Mutating a minibinder against an Alteromonas DUF3224 domain-containing protein

Target sequence: MKKIVGEFDVELNPVEPTFMADDDNTVNRMTISKTYKGELSASGKGEMLSVVTPVQGSAGYVAMEIIKGSVEGKTGAFVVQHSGIMGPSGEALNIPIIPNSGSGELSGIVGSMQIKVNNGKHYYELEYGLQEPD

Starting binder: DESPSLFFYFLYEVAKNHDFDLDFDFEGVDPEDAAVLRFLNYMAIMMEKKGKKVGKYYARKLEKKKERVRRRKEEKKQ

The predicted pose of the binder on its target:
């Protein structure tokens, strides 16, 4: 497995949620558009569904994101799934590559992504490998 | 440790270039609460364009959030 790091830009555009909470929770729905830079040079497109609770710092989200471009010079696409929970005891965020979602030169890609913000900049870390087709 | 969680930073970014004047005293407000307030204000305005029902939904959430944040600020002053 290799690890690559870089920056990305992201634009989240709210859309009307298909359901609403009657209580103090807030349901949100957004489209995702990302530009990954560096050894992952790609676009990301997807959607996010989230809930913000009335408790400070408490929220959860899921997302699906298609990433298309190149990974260390290999061209293709793959899909990641986001699962995030934020609360008083901290943040749990998992972004695995969906198995068998790779195409082109990225066929057989496996791994996961981490993302973070530092000083207003977005960073990714992609840990990945290429599995041989059977 | 000073960085807000990634999710709340995304909420901040959604609203930051569309800060439609929010009459609220942000002094002493935690960054995550501020991000949610600005996001709800943005959503109330933007979703009103899509339909009165969804605009009112976010407007009600905004007003409730304002009350909770004001209460937290008062509790910190004791």
């Amino acid at each position: 497995m290799k690890k690559i790091v870089g920056e990305f830009d992201v634009e989240l555009n709210p859309v009307e949620p298909t359901f609403m909470a009657d209580d103090d929770n807030t349901v949100n729905r957004m489209t995702i558009s990302k530009t990954y830079k560096g050894e992952l040079s790609a676009s990301g497109k997807g959607e996010m569904l989230s809930v913000v609770t009335p408790v400070q710092g408490s929220a959860g989200y899921v997302a699906m994101e298609i990433i298309k471009g190149s990974v260390e010079g290999k061209t293709g696409a793959f899909v990641v799934q986001h699962s995030g929970i934020m609360g008083p005891s901290g943040e749990a965020l998992n972004i695995p590559i969906i198995p068998n979602s790779g195409s082109g030169e990225l066929s057989g890609i496996v791994g996961s992504m981490q993302i973070k913000v530092n000083n207003g900049k977005h960073y990714y870390e992609l840990e990945y490998g290429l599995q041989e087709p059977d | 440790d000073e960085s807000p969680s990634l999710f709340f930073y995304f909420l901040y970014e959604v609203a930051k270039n569309h800060d439609f004047d929010l009459d609220f005293d942000f002094e002493g407000v935690d960054p995550e609460d501020a991000a949610v307030l600005r996001f709800l204000n943005y959503m109330a305005i933007m979703m009103e364009k899509k339909g009165k029902k969804v605009g009112k939904y976010y407007a009600r959430k905004l007003e409730k959030k304002k009350e909770r944040v004001r209460r937290r600020k008062e509790e910190k002053k004791q």

Every structure and binding effect described here was a computational prediction rather than a measurement.

The first design was S5N+V54A. Binder Ser5, in a loop, grazed target Met86 and Glu91, while Val54 in helix 3 lay against target Glu16 and Met20. The takeaway for S5N+V54A was that predicted binding improved, making it the incumbent. Asn5 settled against Met86, and binder Lys53 and Ala54 both made backbone hydrogen bonds to Glu16. The smaller side chain may have let helix 3 approach that target loop, though neither mutation was tested alone.

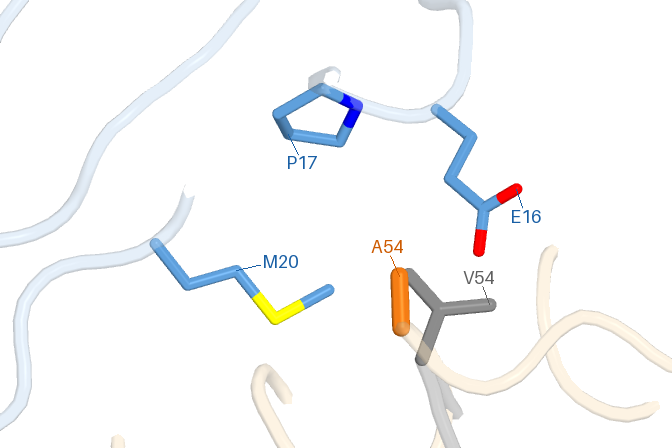
V54A beside target Glu16, Pro17 and Met20, with the old side chain gray, the new one orange and target residues blue. The close-ups each come from a single predicted structure, whose polar contacts are dashed; the discussion ignores those that don't recur across predictions.

Next came A54E+Y57R, both in helix 3. Ala54 bonded to target Glu16, and Tyr57 rested on target Met20 and Thr26 while hydrogen-bonding to the Val27 backbone. Seemingly, this variant's predicted affinity was far lower than the incumbent's. Arg57 gained a salt bridge to target Asp22 but gave up Thr26 and Val27, and Glu54 put a negative charge beside Glu16. Repulsion and the lost ring probably outweighed the new ion pair.

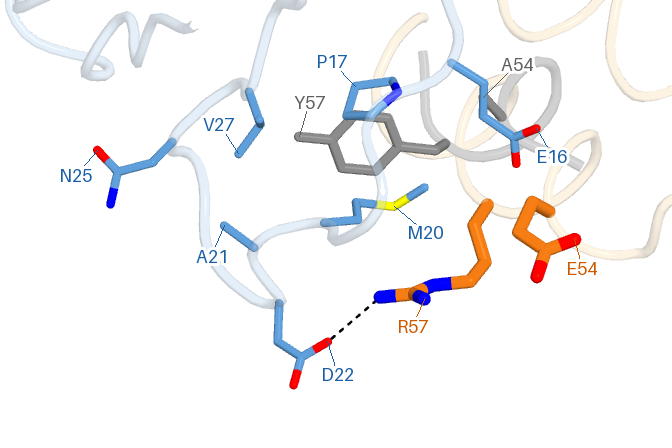
A54E and Y57R near target Glu16, Met20, Asp22 and Val27.

K52R+K53E changed two lysines at the start of helix 3. Lys52 leaned on target Glu16, and Lys53 bonded to it through the backbone. With these mutations, the modelled binder bound the target less readily. Arg52 kept its contact, but Glu53 hardly reached Glu16, again suggesting that an acid was unwelcome there.

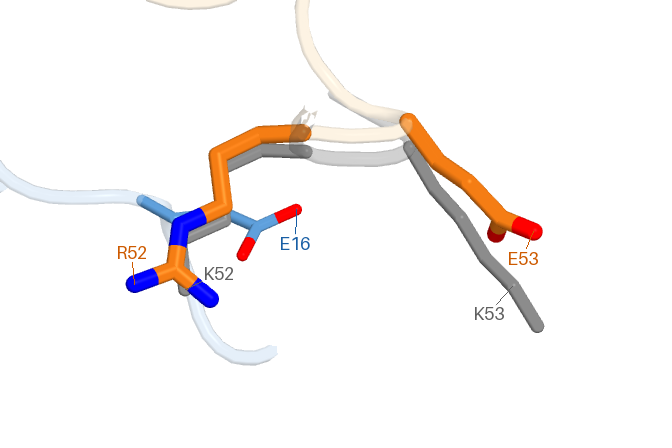
K52R and K53E beside target Glu16.

In F8V+R68L, the outgoing Phe8 of helix 1 covered target Gly57, Ser58 and Ala59, and Arg68 of helix 3 paired with target Asp24 and touched Pro54. The variant's computed hold on the target was much weaker. Val8 made no lasting contact, and Leu68 only brushed Pro54. Valine was probably too short to replace the ring and leucine could not form a salt bridge, so either could have been costly.

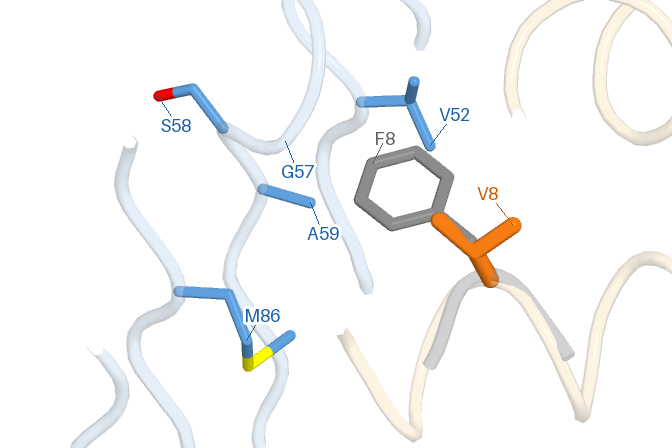
F8V near target Val52, Gly57, Ser58 and Ala59.

F8Q+Y9I replaced the same Phe8 along with Tyr9, which touched target Val117 and His122. This variant was expected to bind much less tightly than the incumbent. Gln8 left the target's Gly57 loop, and Ile9 kept only Val117. A flexible amide seemed a poor substitute for a flat ring over that largely backbone surface.

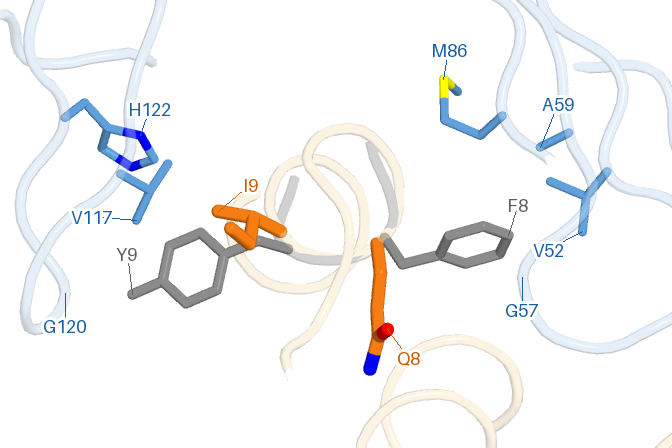
F8Q and Y9I near target Gly57, Ala59, Val117 and His122.

F8Y+E13Q+A54S altered Phe8 on that loop, Glu13 in helix 1, which hydrogen-bonded to target His122, and Ala54 beside target Glu16. The takeaway was that predicted binding deteriorated sharply. Tyr8 added hydrogen bonds to the target backbone at Gly57 and Ser58, and Gln13 and Ser54 kept their predecessors' bonds, although binder Lys53 lost its bond to Glu16. The contacts did not explain so large a drop.

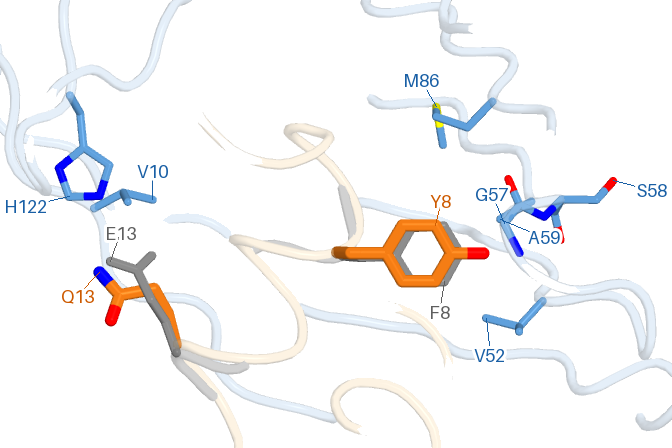
F8Y and E13Q near target Gly57, Ser58, Ala59 and His122.

S3G+P4M+F7L followed. Loop residues Ser3 and Pro4 skimmed target Val117, while Phe7 in helix 1 sat among target Met48, Ser50, Val52, Ala59, Tyr61 and Met86. Computed affinity appeared higher, and this design became the incumbent. Gly3 and Met4 stayed clear of the target, and Leu7 retained Met48, Ser50, Tyr61 and Met86. Leucine may have fitted this mostly hydrophobic patch more comfortably, but a change in the binder's loop could also have contributed.

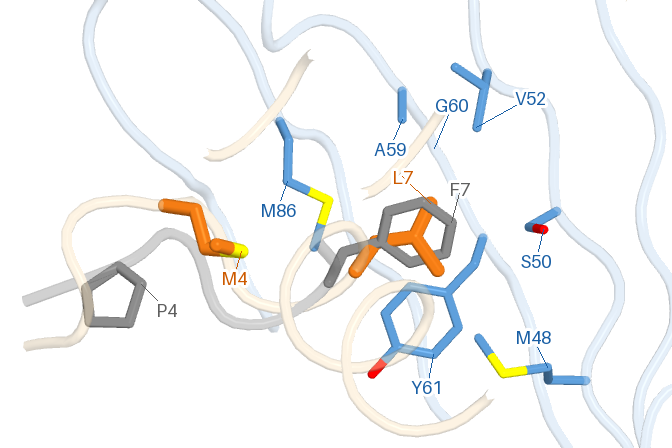
F7L and P4M, with target Met48, Ser50, Tyr61 and Met86.

Y9R+M43F exchanged Tyr9, against target Val117 and His122, and Met43 of helix 2, against target Pro14. The resulting binder was predicted to bind less readily. Arg9 held only Val117, and binder Glu13 lost its bond to His122. Phe43 reached target Pro14 and Met30 while binder Val14 lost both, so the larger ring may simply have displaced a neighbor.

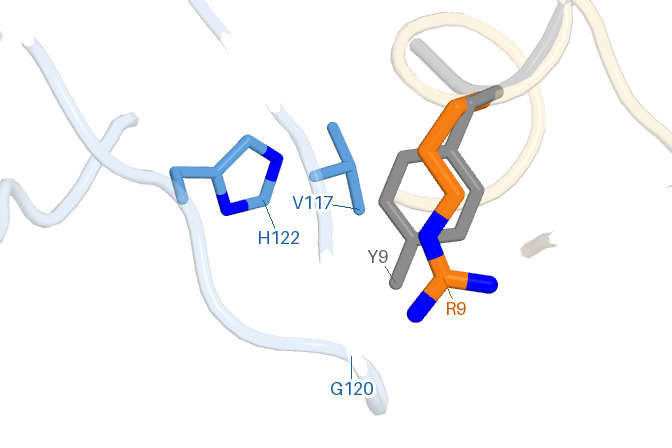
Y9R near target Val117, Gly120 and His122.

K52R+A54Q returned to Lys52 and Ala54, both in contact with target Glu16. In this variant, the modelled hold on the target was weaker. Arg52 formed a salt bridge to Glu16 and Gln54 bonded to the target's Pro17 backbone, but the backbone bonds from binder positions 53 and 54 to Glu16 disappeared. The longer side chains may have prevented the close approach seen with alanine.

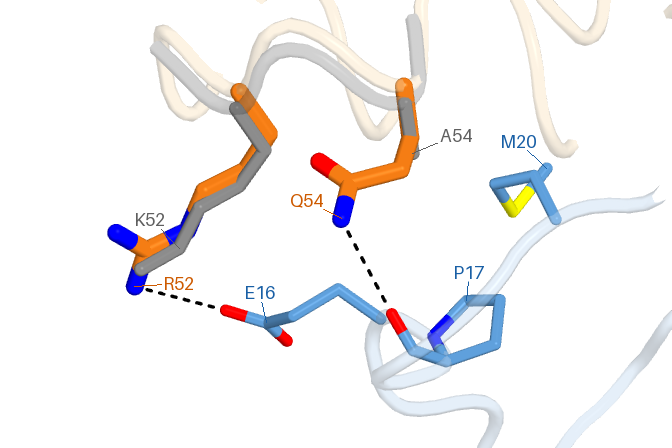
K52R and A54Q near target Glu16, Pro17 and Met20.

D19N+E32Q+K61R involved Asp19, in a loop without lasting target contact, Glu32 of helix 2, which grazed target Gly57, and Lys61 of helix 3, which bonded to the target backbone at Ala21, Asp23 and Asn25. The variant was expected to bind about as well as the incumbent, which stayed in place. The two amides remained peripheral. Arg61 kept all three bonds and added target Thr26, suggesting that either basic residue suited this loop.

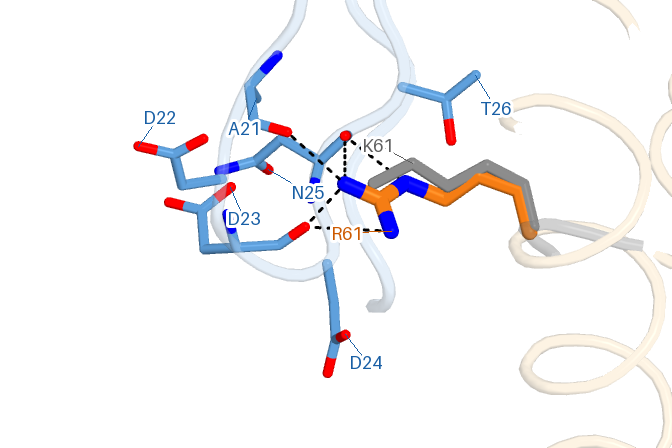
K61R near target Ala21, Asp23, Asn25 and Thr26.

E2S+F39T replaced Glu2, which brushed target Val117 and Asn118 from the binder's opening loop, and Phe39 of helix 2, which lay on target Asn28 and Met30. The takeaway was a large deterioration in predicted binding. Ser2 made no lasting contact, and Thr39 scarcely reached Met30. Removing a large ring from the target's strand surface was the likelier cause.

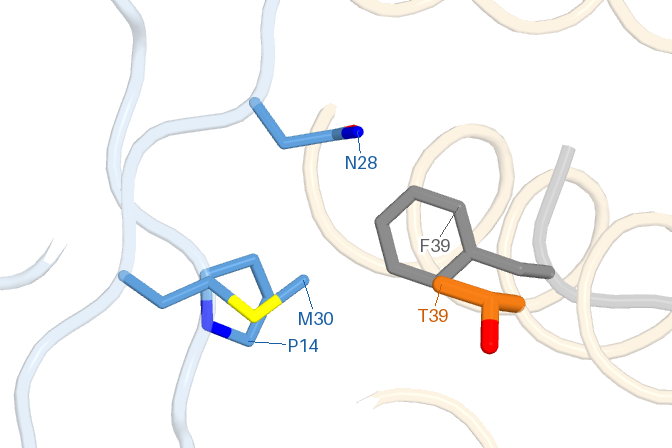
F39T near target Pro14, Asn28 and Met30.

N5K+V14W came next. Asn5 by now hydrogen-bonded to the target backbone at Gly57 and Gly87 as well as touching Met86, and Val14 of helix 1 met target Leu12, Pro14 and Met30. Predicted affinity seemed lower than the incumbent's. Lys5 lay along target Met86, Gly87 and Gly90 without those bonds. Trp14 traded Met30 for target Asn13, and binder Glu13 lost its bond to His122, perhaps because the bulky indole shifted the helix.

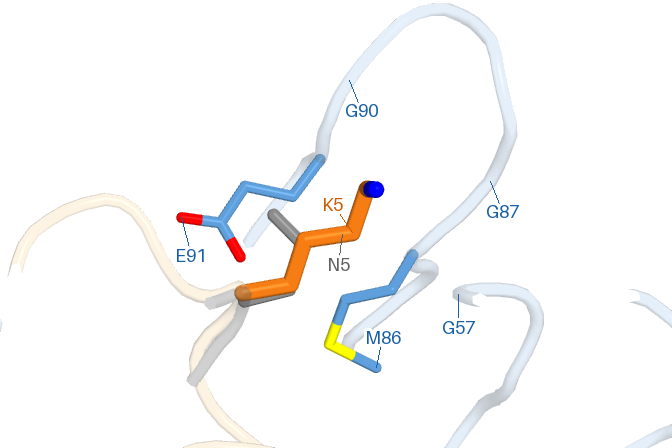
N5K near target Gly57, Met86, Gly87 and Gly90.

L7Y+F8L+M43G changed Leu7 in the target's Met48 and Met86 patch, Phe8 over target Val52 and Gly57 to Ala59, and Met43 on target Pro14. The modelled binder now bound far less readily. Tyr7 made broad contact and hydrogen-bonded to target Ser50, but Leu8 and Gly43 nearly lost touch with the target. Those two losses probably dominated, and glycine may also have loosened helix 2.

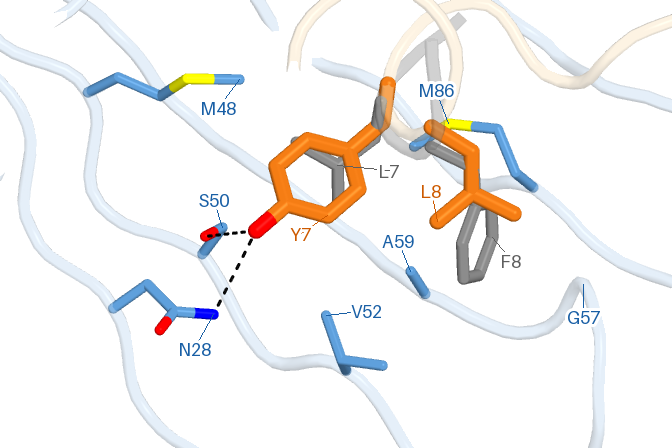
L7Y and F8L near target Met48, Ser50, Val52, Gly57 and Met86.

D1I+E13T+K52R altered the unengaged Asp1, Glu13 with its bond to target His122, and Lys52 against target Glu16. The variant's predicted hold was weaker. Ile1 stayed off the target, Arg52 kept its contact, and Thr13 no longer reached His122. The missing bond was a plausible cause, although K52R had now appeared in three designs that fell behind and could not be cleared.

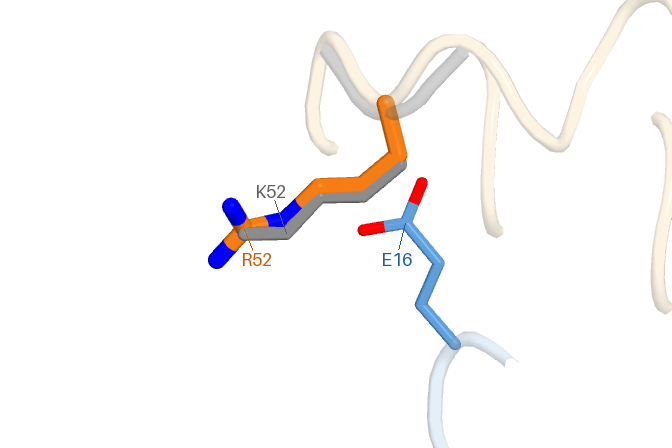
K52R beside target Glu16.

E2W+F8L paired a change at Glu2, on the fringe of target Val117 and Asn118, with one at Phe8, on target Val52 and the Gly57 loop. It was expected to bind less tightly than the incumbent. Trp2 only skimmed target Gly120, and Leu8 kept Val52 alone. A hydrophobic side chain without the ring's breadth apparently left the loop uncovered.

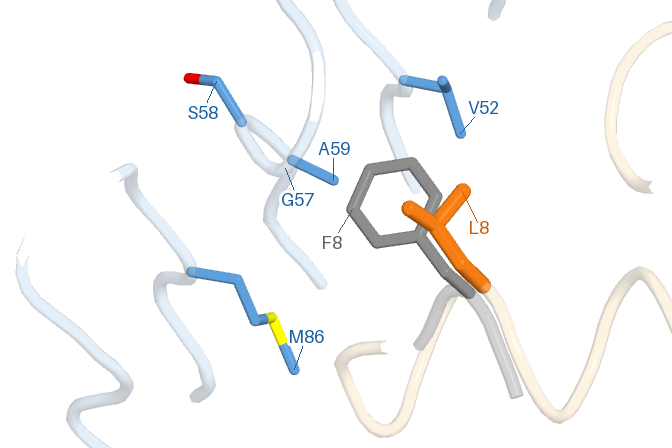
F8L near target Val52, Gly57, Ser58 and Ala59.

F8L+Y9F made the same change at Phe8 and removed the hydroxyl from Tyr9, next to target Val117 and His122. The takeaway was that computed binding deteriorated greatly. Phe9 preserved both contacts, whereas Leu8 merely grazed target Gly57. This pointed mainly to position 8.

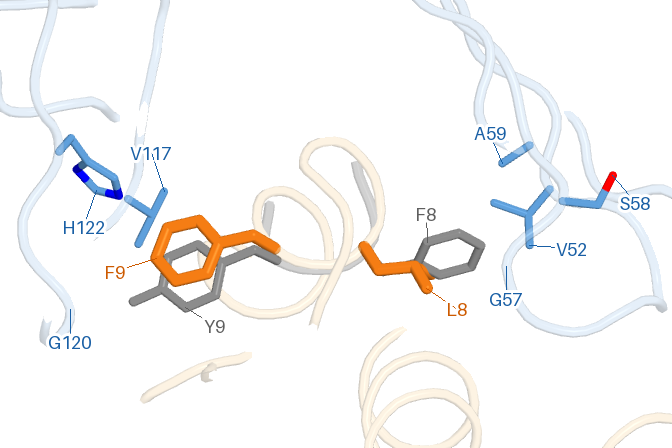
F8L and Y9F near target Val52, Gly57, Val117 and His122.

N5S+Y9E replaced Asn5, bonded to target Gly57 and Gly87, and Tyr9, on target Val117 and His122. Predicted affinity appeared about the same, and the incumbent was retained. Ser5 kept only target Met86, and Glu9 only Val117. Unless the mutations offset each other, neither the asparagine's bonds nor the tyrosine's ring was essential, which suggested that earlier losses involving these positions owed more to the accompanying mutations.

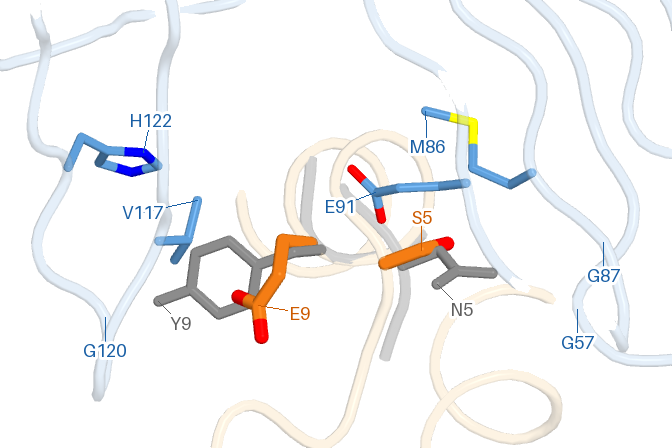
N5S and Y9E near target Gly57, Met86, Gly87, Val117 and His122.

F10Q+E32Q changed Phe10 of helix 1, by then touching only target Leu12, and Glu32, at the edge of target Gly57. With these mutations the binder was predicted to bind more readily, and it became the incumbent. Both glutamines kept the old contacts, while binder Leu6 gained target Leu93 and binder Asp33 took over from Asp30 in bonding to target Gln56. E32Q had earlier been part of a neutral design, hinting that F10Q mattered more, perhaps by removing an underused ring. The contacts did not settle this.

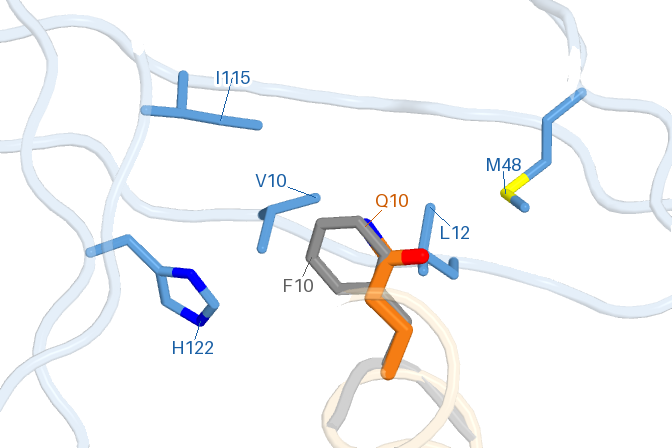
F10Q near target Val10, Leu12, Ile115 and His122.

That design was the best overall. It carried S3G+P4M+S5N+F7L+F10Q+E32Q+V54A, had a confidently modelled interface, and was predicted to bind far better than the starting binder.

Final binder: DEGMNLLFYQLYEVAKNHDFDLDFDFEGVDPQDAAVLRFLNYMAIMMEKKGKKAGKYYARKLEKKKERVRRRKEEKKQ

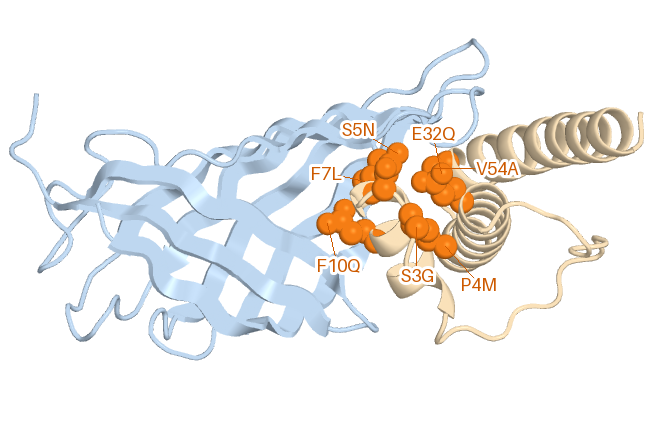
The final complex, with the target pale blue, the binder pale orange and side chains that differ from the start as orange spheres.

The predictions favored a binder that covered the target's strands and adjoining loops with hydrophobic side chains of suitable size. Phenylalanine at binder position 8, over target Val52 and Gly57 to Ala59, had the strongest support, since every design that replaced it fell behind, even with tyrosine. Leu7 suited the patch around target Ser50 and Met86. Binder Val14, Phe39 and Met43 shared the surface around target Pro14 and Met30, where designs with bulkier residues at 14 or 43, or much smaller ones at 39 or 43, fared worse.

Along helix 3, the predictions favored a small Ala54 with backbone bonds to target Glu16, Tyr57 against target Met20 and Thr26, lysine or arginine at 61 for the backbone of the target's acidic loop, and Arg68 paired with target Asp24. Glu13, bonded to target His122, also seemed worth keeping. Binder positions 5, 9 and 10 accepted polar residues, though all these preferences were inferred from combined mutations. The changes to avoid were acids near target Glu16, longer side chains at 54, and trading established packing or backbone bonds for a new salt bridge.